Target, Cupin type-2 domain-containing protein from Actinomycetes: MEVLRAAGVFAVRDGEPNQYREHVRSRDLSVGTYCIPVGGKDGQHPHGEDEVYLVARGRATLRCEEGEYPVGPGTVVFVQAGERHQFVDVSEDLSIVVVFAPPEGARD

Starting minibinder: LSDEQRDALAAIMLPYLARGLREFRRKNGGKSKKDRKRFMKMLRKFLKAFDKAAEKLAKGDPDAFADFESDLQDAFDNFVYAIDNDVDPDDDNQ

Co-folded model of the target and the binder:
Amino acid sequence: MEVLRAAGVFAVRDGEPNQYREHVRSRDLSVGTYCIPVGGKDGQHPHGEDEVYLVARGRATLRCEEGEYPVGPGTVVFVQAGERHQFVDVSEDLSIVVVFAPPEGARD
Amino acid sequence: LSDEQRDALAAIMLPYLARGLREFRRKNGGKSKKDRKRFMKMLRKFLKAFDKAAEKLAKGDPDAFADFESDLQDAFDNFVYAIDNDVDPDDDNQ
């Protein structure tokens, strides 16, 4: 069992580029945090893994093939492997928990 | 809500997201359309629980975190039950 304390882990620091940080890795999945400051651009590419996002802080728009959706604290997004998506119009520093299954990069 | 409260809610929810995604993929590698509907139903319940917890925290309710975890556990347990017992994903009781 691993227990993560959230303090400081979800913070976006001023002047820092977008940051992905892995915290947990197991055989079946990985968990990390992805942070995008206001004015930042999400440069993600479609992944070979299924992903669940939880927005812990911030506000933005999620752009996908079907349209654009507002996201904010508590928003959960399920992205199946290969689906295109991008966070845009970040209006408050965005902090997102990401669960990958299989673990991030395992299908590289 | 404070940043610390938002972080705490996210931290409580995180294990359930991870367990849920693992269970979604366990039997059929994430390829079952019925299981995808069941998984999305669980995630919607997680969203409702998050909103409710945020409201309780704004009111100073001392039970907000415990109630949140209980709601997440219930939604997760219902999800697992539904995939193991082939419960119709369109059933409003799940």
């Amino acid at each position: 069992m691993e227990v993560l304390r959230a303090a400081g882990v979800f913070a976006v620091r001023d002047g820092e580029p977008n940051q992905y940080r892995e915290h947990v890795r197991s055989r079946d999945l990985s968990v990390g945090t992805y942070c995008i400051p206001v004015g930042g651009k999400d440069g993600q590419h479609p992944h070979g893994e299924d992903e669940v996002y939880l927005v812990a802080r911030g506000r933005a728009t999620l752009r996908c093939e079907e349209g654009e959706y507002p996201v904010g604290p508590g928003t959960v997004v399920f992205v199946q492997a290969g689906e295109r998506h991008q966070f845009v119009d970040v209006s408050e520093d965005l902090s997102i928990v990401v669960v990958f299954a299989p673990p991030e990069g395992a299908r590289d | 809500l404070s940043d610390e409260q938002r972080d705490a809610l996210a931290a409580i929810m995180l294990p359930y997201l991870a367990r849920g995604l693992r269970e979604f993929r366990r039997k059929n590698g994430g390829k079952s359309k019925k299981d995808r509907k069941r998984f999305m139903k669980m995630l919607r319940k997680f969203l409702k629980a998050f909103d409710k917890a945020a409201e309780k925290l704004a009111k100073g309710d001392p039970d907000a975190f415990a109630d949140f975890e209980s709601d997440l556990q219930d939604a997760f347990d219902n999800f697992v039950y539904a995939i193991d017992n082939d419960v119709d994903p369109d059933d409003d009781n799940q």

All structures and effects reported here come from a model's prediction and rating of the interface, not from measurement.

## Trial 1: M13F, L17W

M13F with L17W reduced predicted binding. On binder helix 1, M13 had packed against target L54, and L17 against target V52 and L54. The variant could not be placed reliably, but aromatic rings may have been too bulky as a pair over this strand.

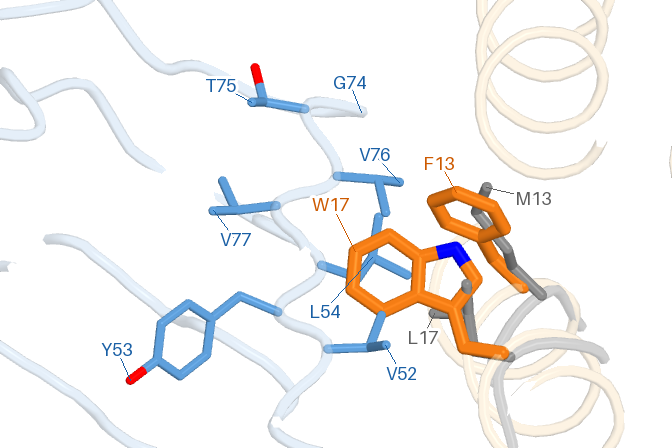
M13F and L17W, overlaid on the parent pose near target V52, L54 and V76, with old side chains gray, new ones orange and target residues blue. In every panel, a dashed line is a polar contact in that particular model; only those that persist from model to model count as bonds in the text.

## Trial 2: D3Q, F39I

The D3Q, F39I variant underperformed the parent sequence in silico. Binder D3 had formed a salt bridge with target R57, while F39 on helix 2 covered target V52 and F78. No dependable pose emerged; losing either the charge or the broad ring could have been responsible.

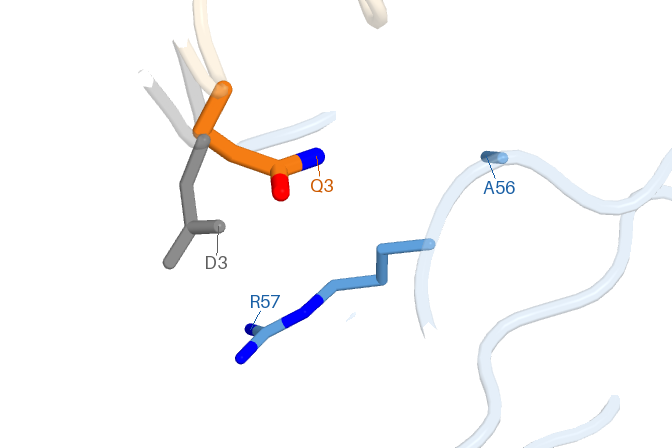
D3Q beside target A56 and R57.

## Trial 3: A11M, F50N

With A11M and F50N, predicted binding was much stronger, and this variant became the parent sequence. Binder A11 had only grazed target L4 and A6, whereas methionine packed against both and reached target F10. F50N gave up packing on target P73 and G74, and binder R36 gained contact with target F78. Methionine's longer hydrophobic reach plausibly helped, although neither mutation was tested alone.

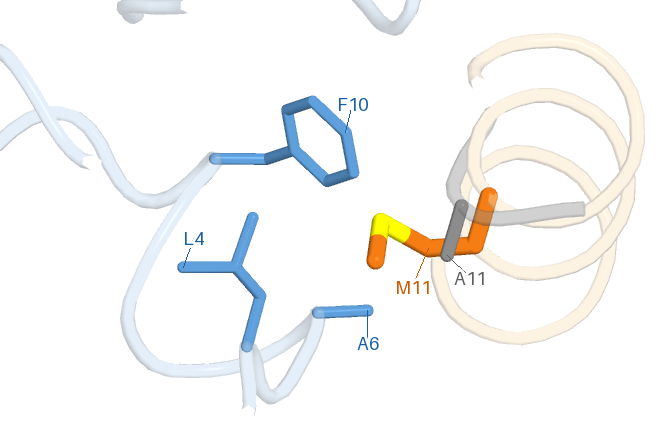
A11M beside target L4, A6 and F10.

## Trial 4: A10G, R22V

A10G and R22V improved predicted binding and were carried forward. Binder position 22 exchanged a salt bridge with target D28 for packing on D28 and L29, suggesting that this loop suited a compact nonpolar partner. Position 10 made little contact before or after. Binder L21 also gained packing, and R25 a hydrogen bond to the target A101 backbone, so the benefit may have been partly indirect.

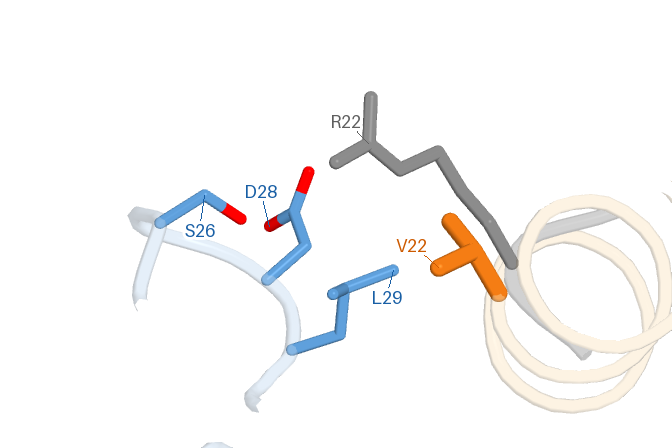
R22V near target S26, D28 and L29.

## Trial 5: L14F, A18V, F24N, L47S

Combining L14F, A18V, F24N and L47S made predicted binding much weaker. Binder F14 touched more of the target's strands than leucine had, and V18 kept the contact with target V99. However, polar N24 and S47 lost the packing on target F78 and V76, respectively. The pose shifted, breaking the salt bridge from binder D7 to target R57. These losses probably outweighed the new contacts.

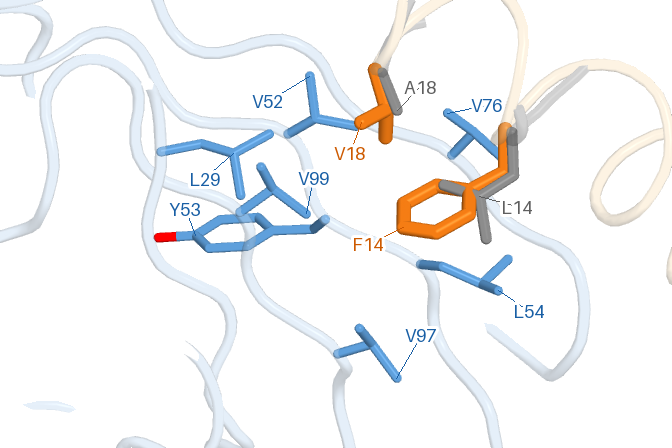
L14F and A18V near target V52, L54, V97 and V99, with the parent binder overlaid on the new pose.

## Trial 6: G10A, N50H

Predicted binding was reduced by G10A with N50H. Binder A10 gained packing on target F10 and A56, and H50 on target G74. Further along helix 1, A18 lost target V99, and L21 lost target D50 and E51. Contact near the start of the helix may have come at the expense of its later turns.

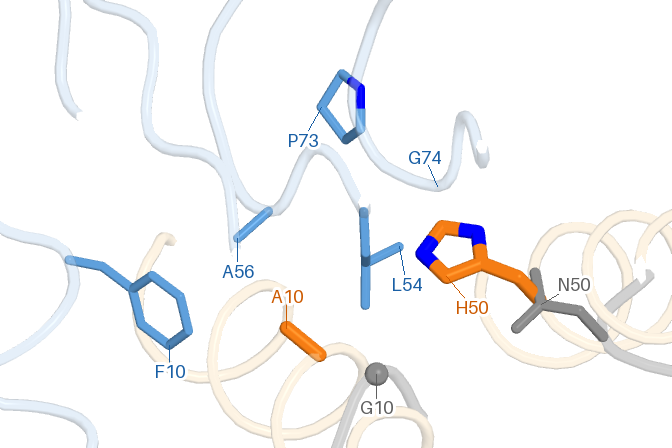
G10A and N50H with target F10, A56 and G74.

## Trial 7: M11I, L17T

M11I with L17T greatly underperformed in silico, and the variant's position on the target was uncertain. Binder M11 had rested on target F10, and L17 on target V52 and L54. Both replacements were shorter and β-branched, a shape less suited to helices, and threonine would also have brought a hydroxyl to a nonpolar patch.

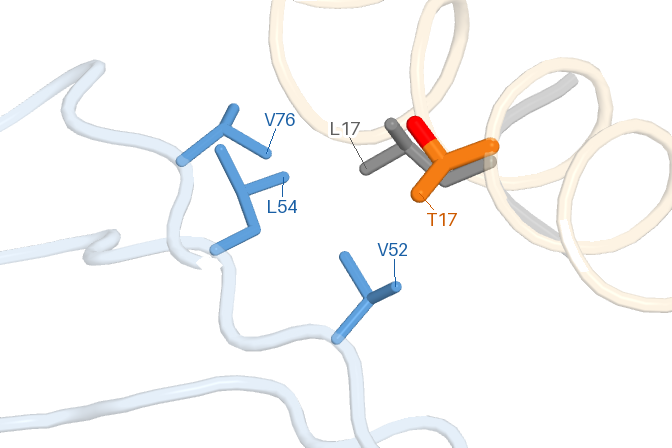
L17T facing target V52, L54 and V76.

## Trial 8: G10A, F68L

Pairing G10A with F68L weakened predicted binding. Binder A10 packed on target A56, while position 68 on helix 3 had no stable target contact in either form. Binder L21 lost target E51 and F78, echoing the apparent trade-off in trial 6, though an effect of F68L on the fold could not be excluded.

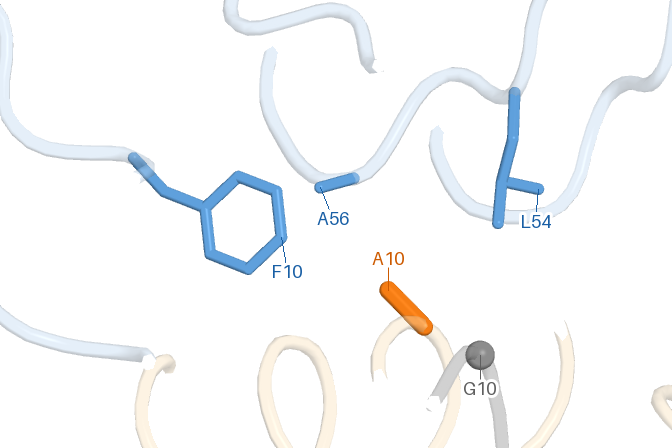
G10A near target F10, L54 and A56.

## Trial 9: G10A, V22R, F24M, N93D

Together, G10A, V22R, F24M and N93D sharply reduced predicted binding. Binder R22 recovered its salt bridge with target D28 but gave up packing on target L29. Binder A10 added contacts, M24 retained target F78, and loop position 93 remained unengaged. Binder L21 again lost target D50 and E51, and G30 lost a backbone hydrogen bond to target Q80, suggesting poorer seating around the end of helix 1.

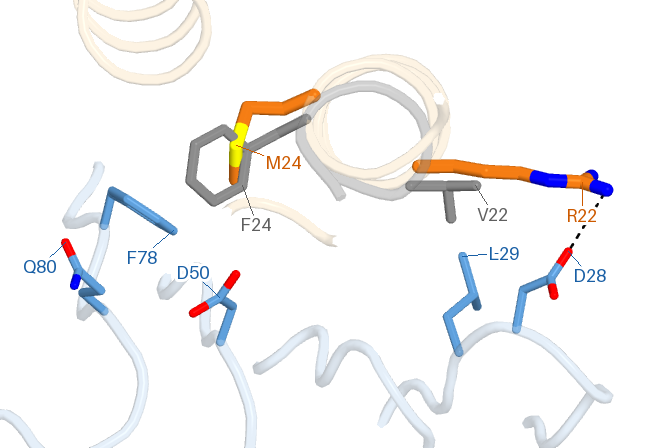
V22R and F24M with target D28, L29 and F78.

## Trial 10: A18L, F39L

For A18L with F39L, predicted binding was much weaker. Binder A18 had fitted against target V99, and F39 against target V52 and F78. Leucine may have overfilled the first site or underfilled the second, but no reliable complex was available to distinguish these explanations.

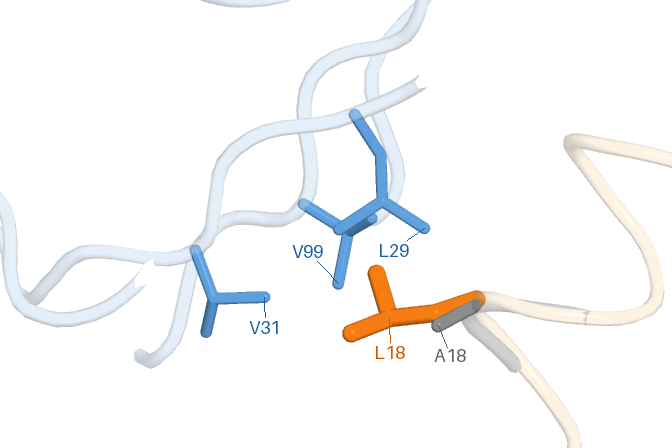
A18L overlaid on the parent pose near target L29, V31 and V99.

## Trial 11: M11F, F39D

The M11F, F39D variant underperformed by a wide margin in silico, and its binding mode was unresolved. Aspartate would have placed a charge where binder F39 had met hydrophobic target V52 and F78, a likely penalty. A rigid ring at binder position 11 may also have fitted target F10 less well than flexible methionine.

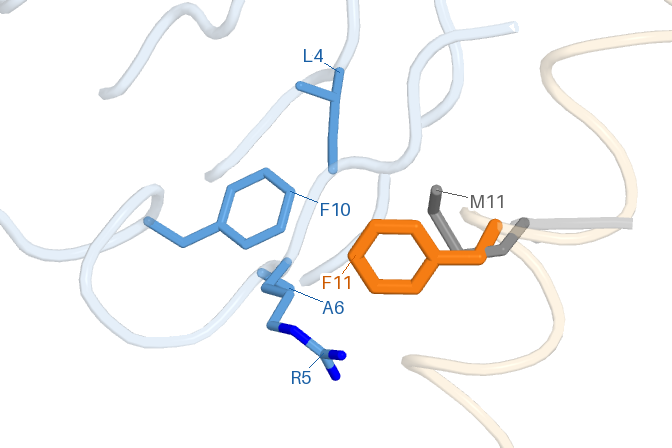
M11F beside target L4, A6 and F10.

## Trial 12: L14W, L21R, R25H, L43Y

L14W, L21R, R25H and L43Y greatly reduced predicted binding and left the pose undetermined. Binder L21 had nestled among target residues including V52, F78, V99 and A101, probably a poor setting for arginine. Histidine was unlikely to preserve the salt bridge from binder R25 to target D50. The larger W14 and Y43 may have crowded target V97 and V76, which the leucines had contacted.

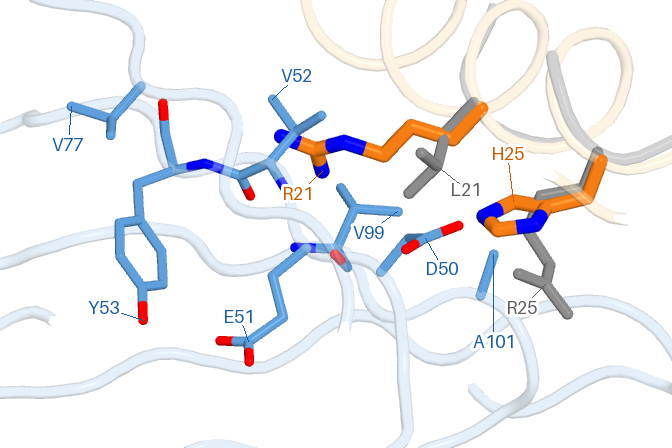
L21R and R25H overlaid on the parent pose near target D50, V52, V99 and A101.

## Trial 13: L21Y, F24Y

Introducing L21Y and F24Y left predicted binding far weaker. Both original residues had packed on target F78, with binder L21 closely surrounded by other target residues. Tyrosine's bulk at position 21, or burial of either hydroxyl, may have interfered, although the modelled placement was too uncertain to show this.

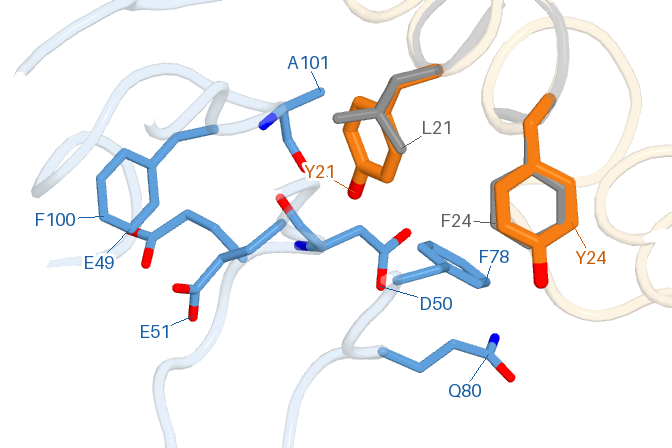
L21Y and F24Y overlaid on the parent pose near target D50, F78 and A101.

## Trial 14: G10A, L14A, L47A, N50H

The variant carrying G10A, L14A, L47A and N50H outperformed the parent sequence in silico and replaced it. Binder A10 packed on target F10 and A56, and H50 on target G74, while A14 and A47 kept only faint contact with target V97 and V76, respectively. Binder M13 gained packing on target L54.

G10A and N50H had been unfavorable on the same parent sequence in trial 6, so the difference lay in L14A, L47A or both. Trimming the leucines may have let the helices settle more comfortably against the target.

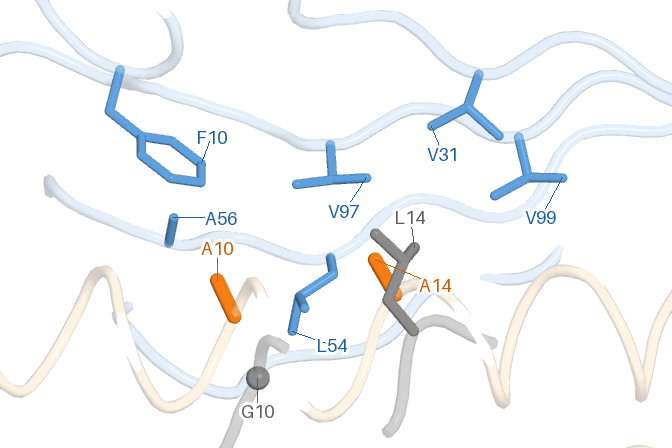
G10A and L14A with target F10, A56 and V97.

## Trial 15: A10V, M13Y

A10V with M13Y left predicted binding essentially unchanged, and the parent sequence was kept. Binder V10 added contact with target L54, and Y13 with target V76, while binder L43 lost target V76. The gains and losses may have cancelled. Evidently, position 13 could accept an aromatic ring in this background.

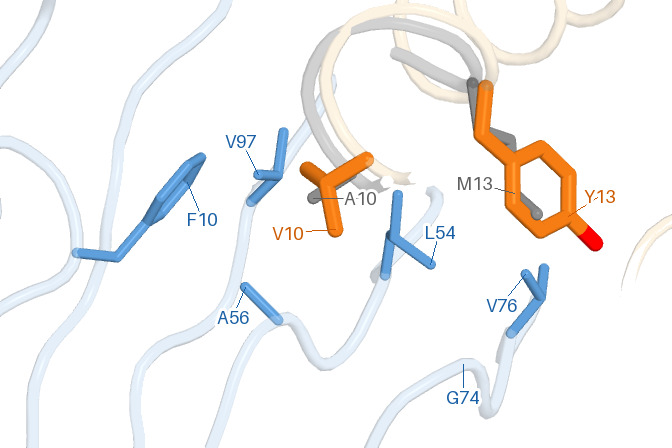
A10V and M13Y near target F10, L54, A56 and V76.

## Trial 16: F24M, R36T

After F24M and R36T, predicted binding was about the same, and neither mutation was retained. Binder M24 preserved the packing on target F78. Binder T36 only brushed target F78 and Q80 and lacked arginine's hydrogen bond to Q80, suggesting that this bond was dispensable.

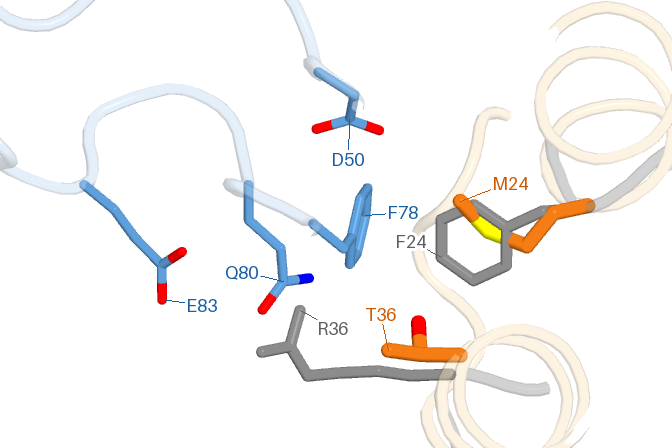
F24M and R36T near target F78 and Q80.

## Best design and target preferences

The best design came from trial 14 and differed from the start by A11M, L14A, R22V, L47A and F50H. Its predicted binding was much stronger than that of the starting sequence, and its interface was modelled with confidence.

Best sequence: LSDEQRDALAMIMAPYLARGLVEFRRKNGGKSKKDRKRFMKMLRKFAKAHDKAAEKLAKGDPDAFADFESDLQDAFDNFVYAIDNDVDPDDDNQ

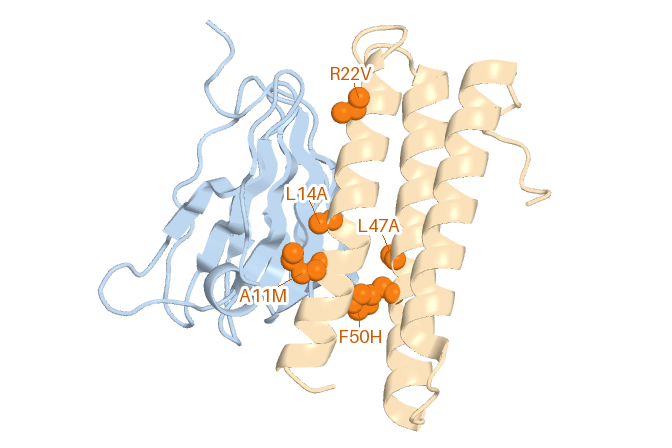
The whole final complex, with the target pale blue, the binder pale orange and side chains that differ from the start as orange spheres.

The predictions favored hydrophobic coverage of the target's strands at V52, L54, V76, F78 and V99. The binder supplied this through leucines at 17, 21 and 43, phenylalanine at 39 and methionines at 13 and 40, with phenylalanine or methionine at 24. At the edges, the preferred designs placed flexible M11 on target F10, compact V22 on target L29 and H50 on target G74. Complementary charges flanked the patch: binder D3 and D7 paired with target R57, and binder R25 with target D50.

More contact was not always better. Alanines at binder positions 14 and 47 were favored as a pair, and the outcome at position 10 depended on the accompanying mutations. The predictions argued against added bulk at binder positions 14, 17, 18 and 21, polar or charged residues at 17, 21, 24 and 39, and loss of the F39 ring or the flanking charges. Because every trial combined mutations, these preferences for individual positions remain inferences.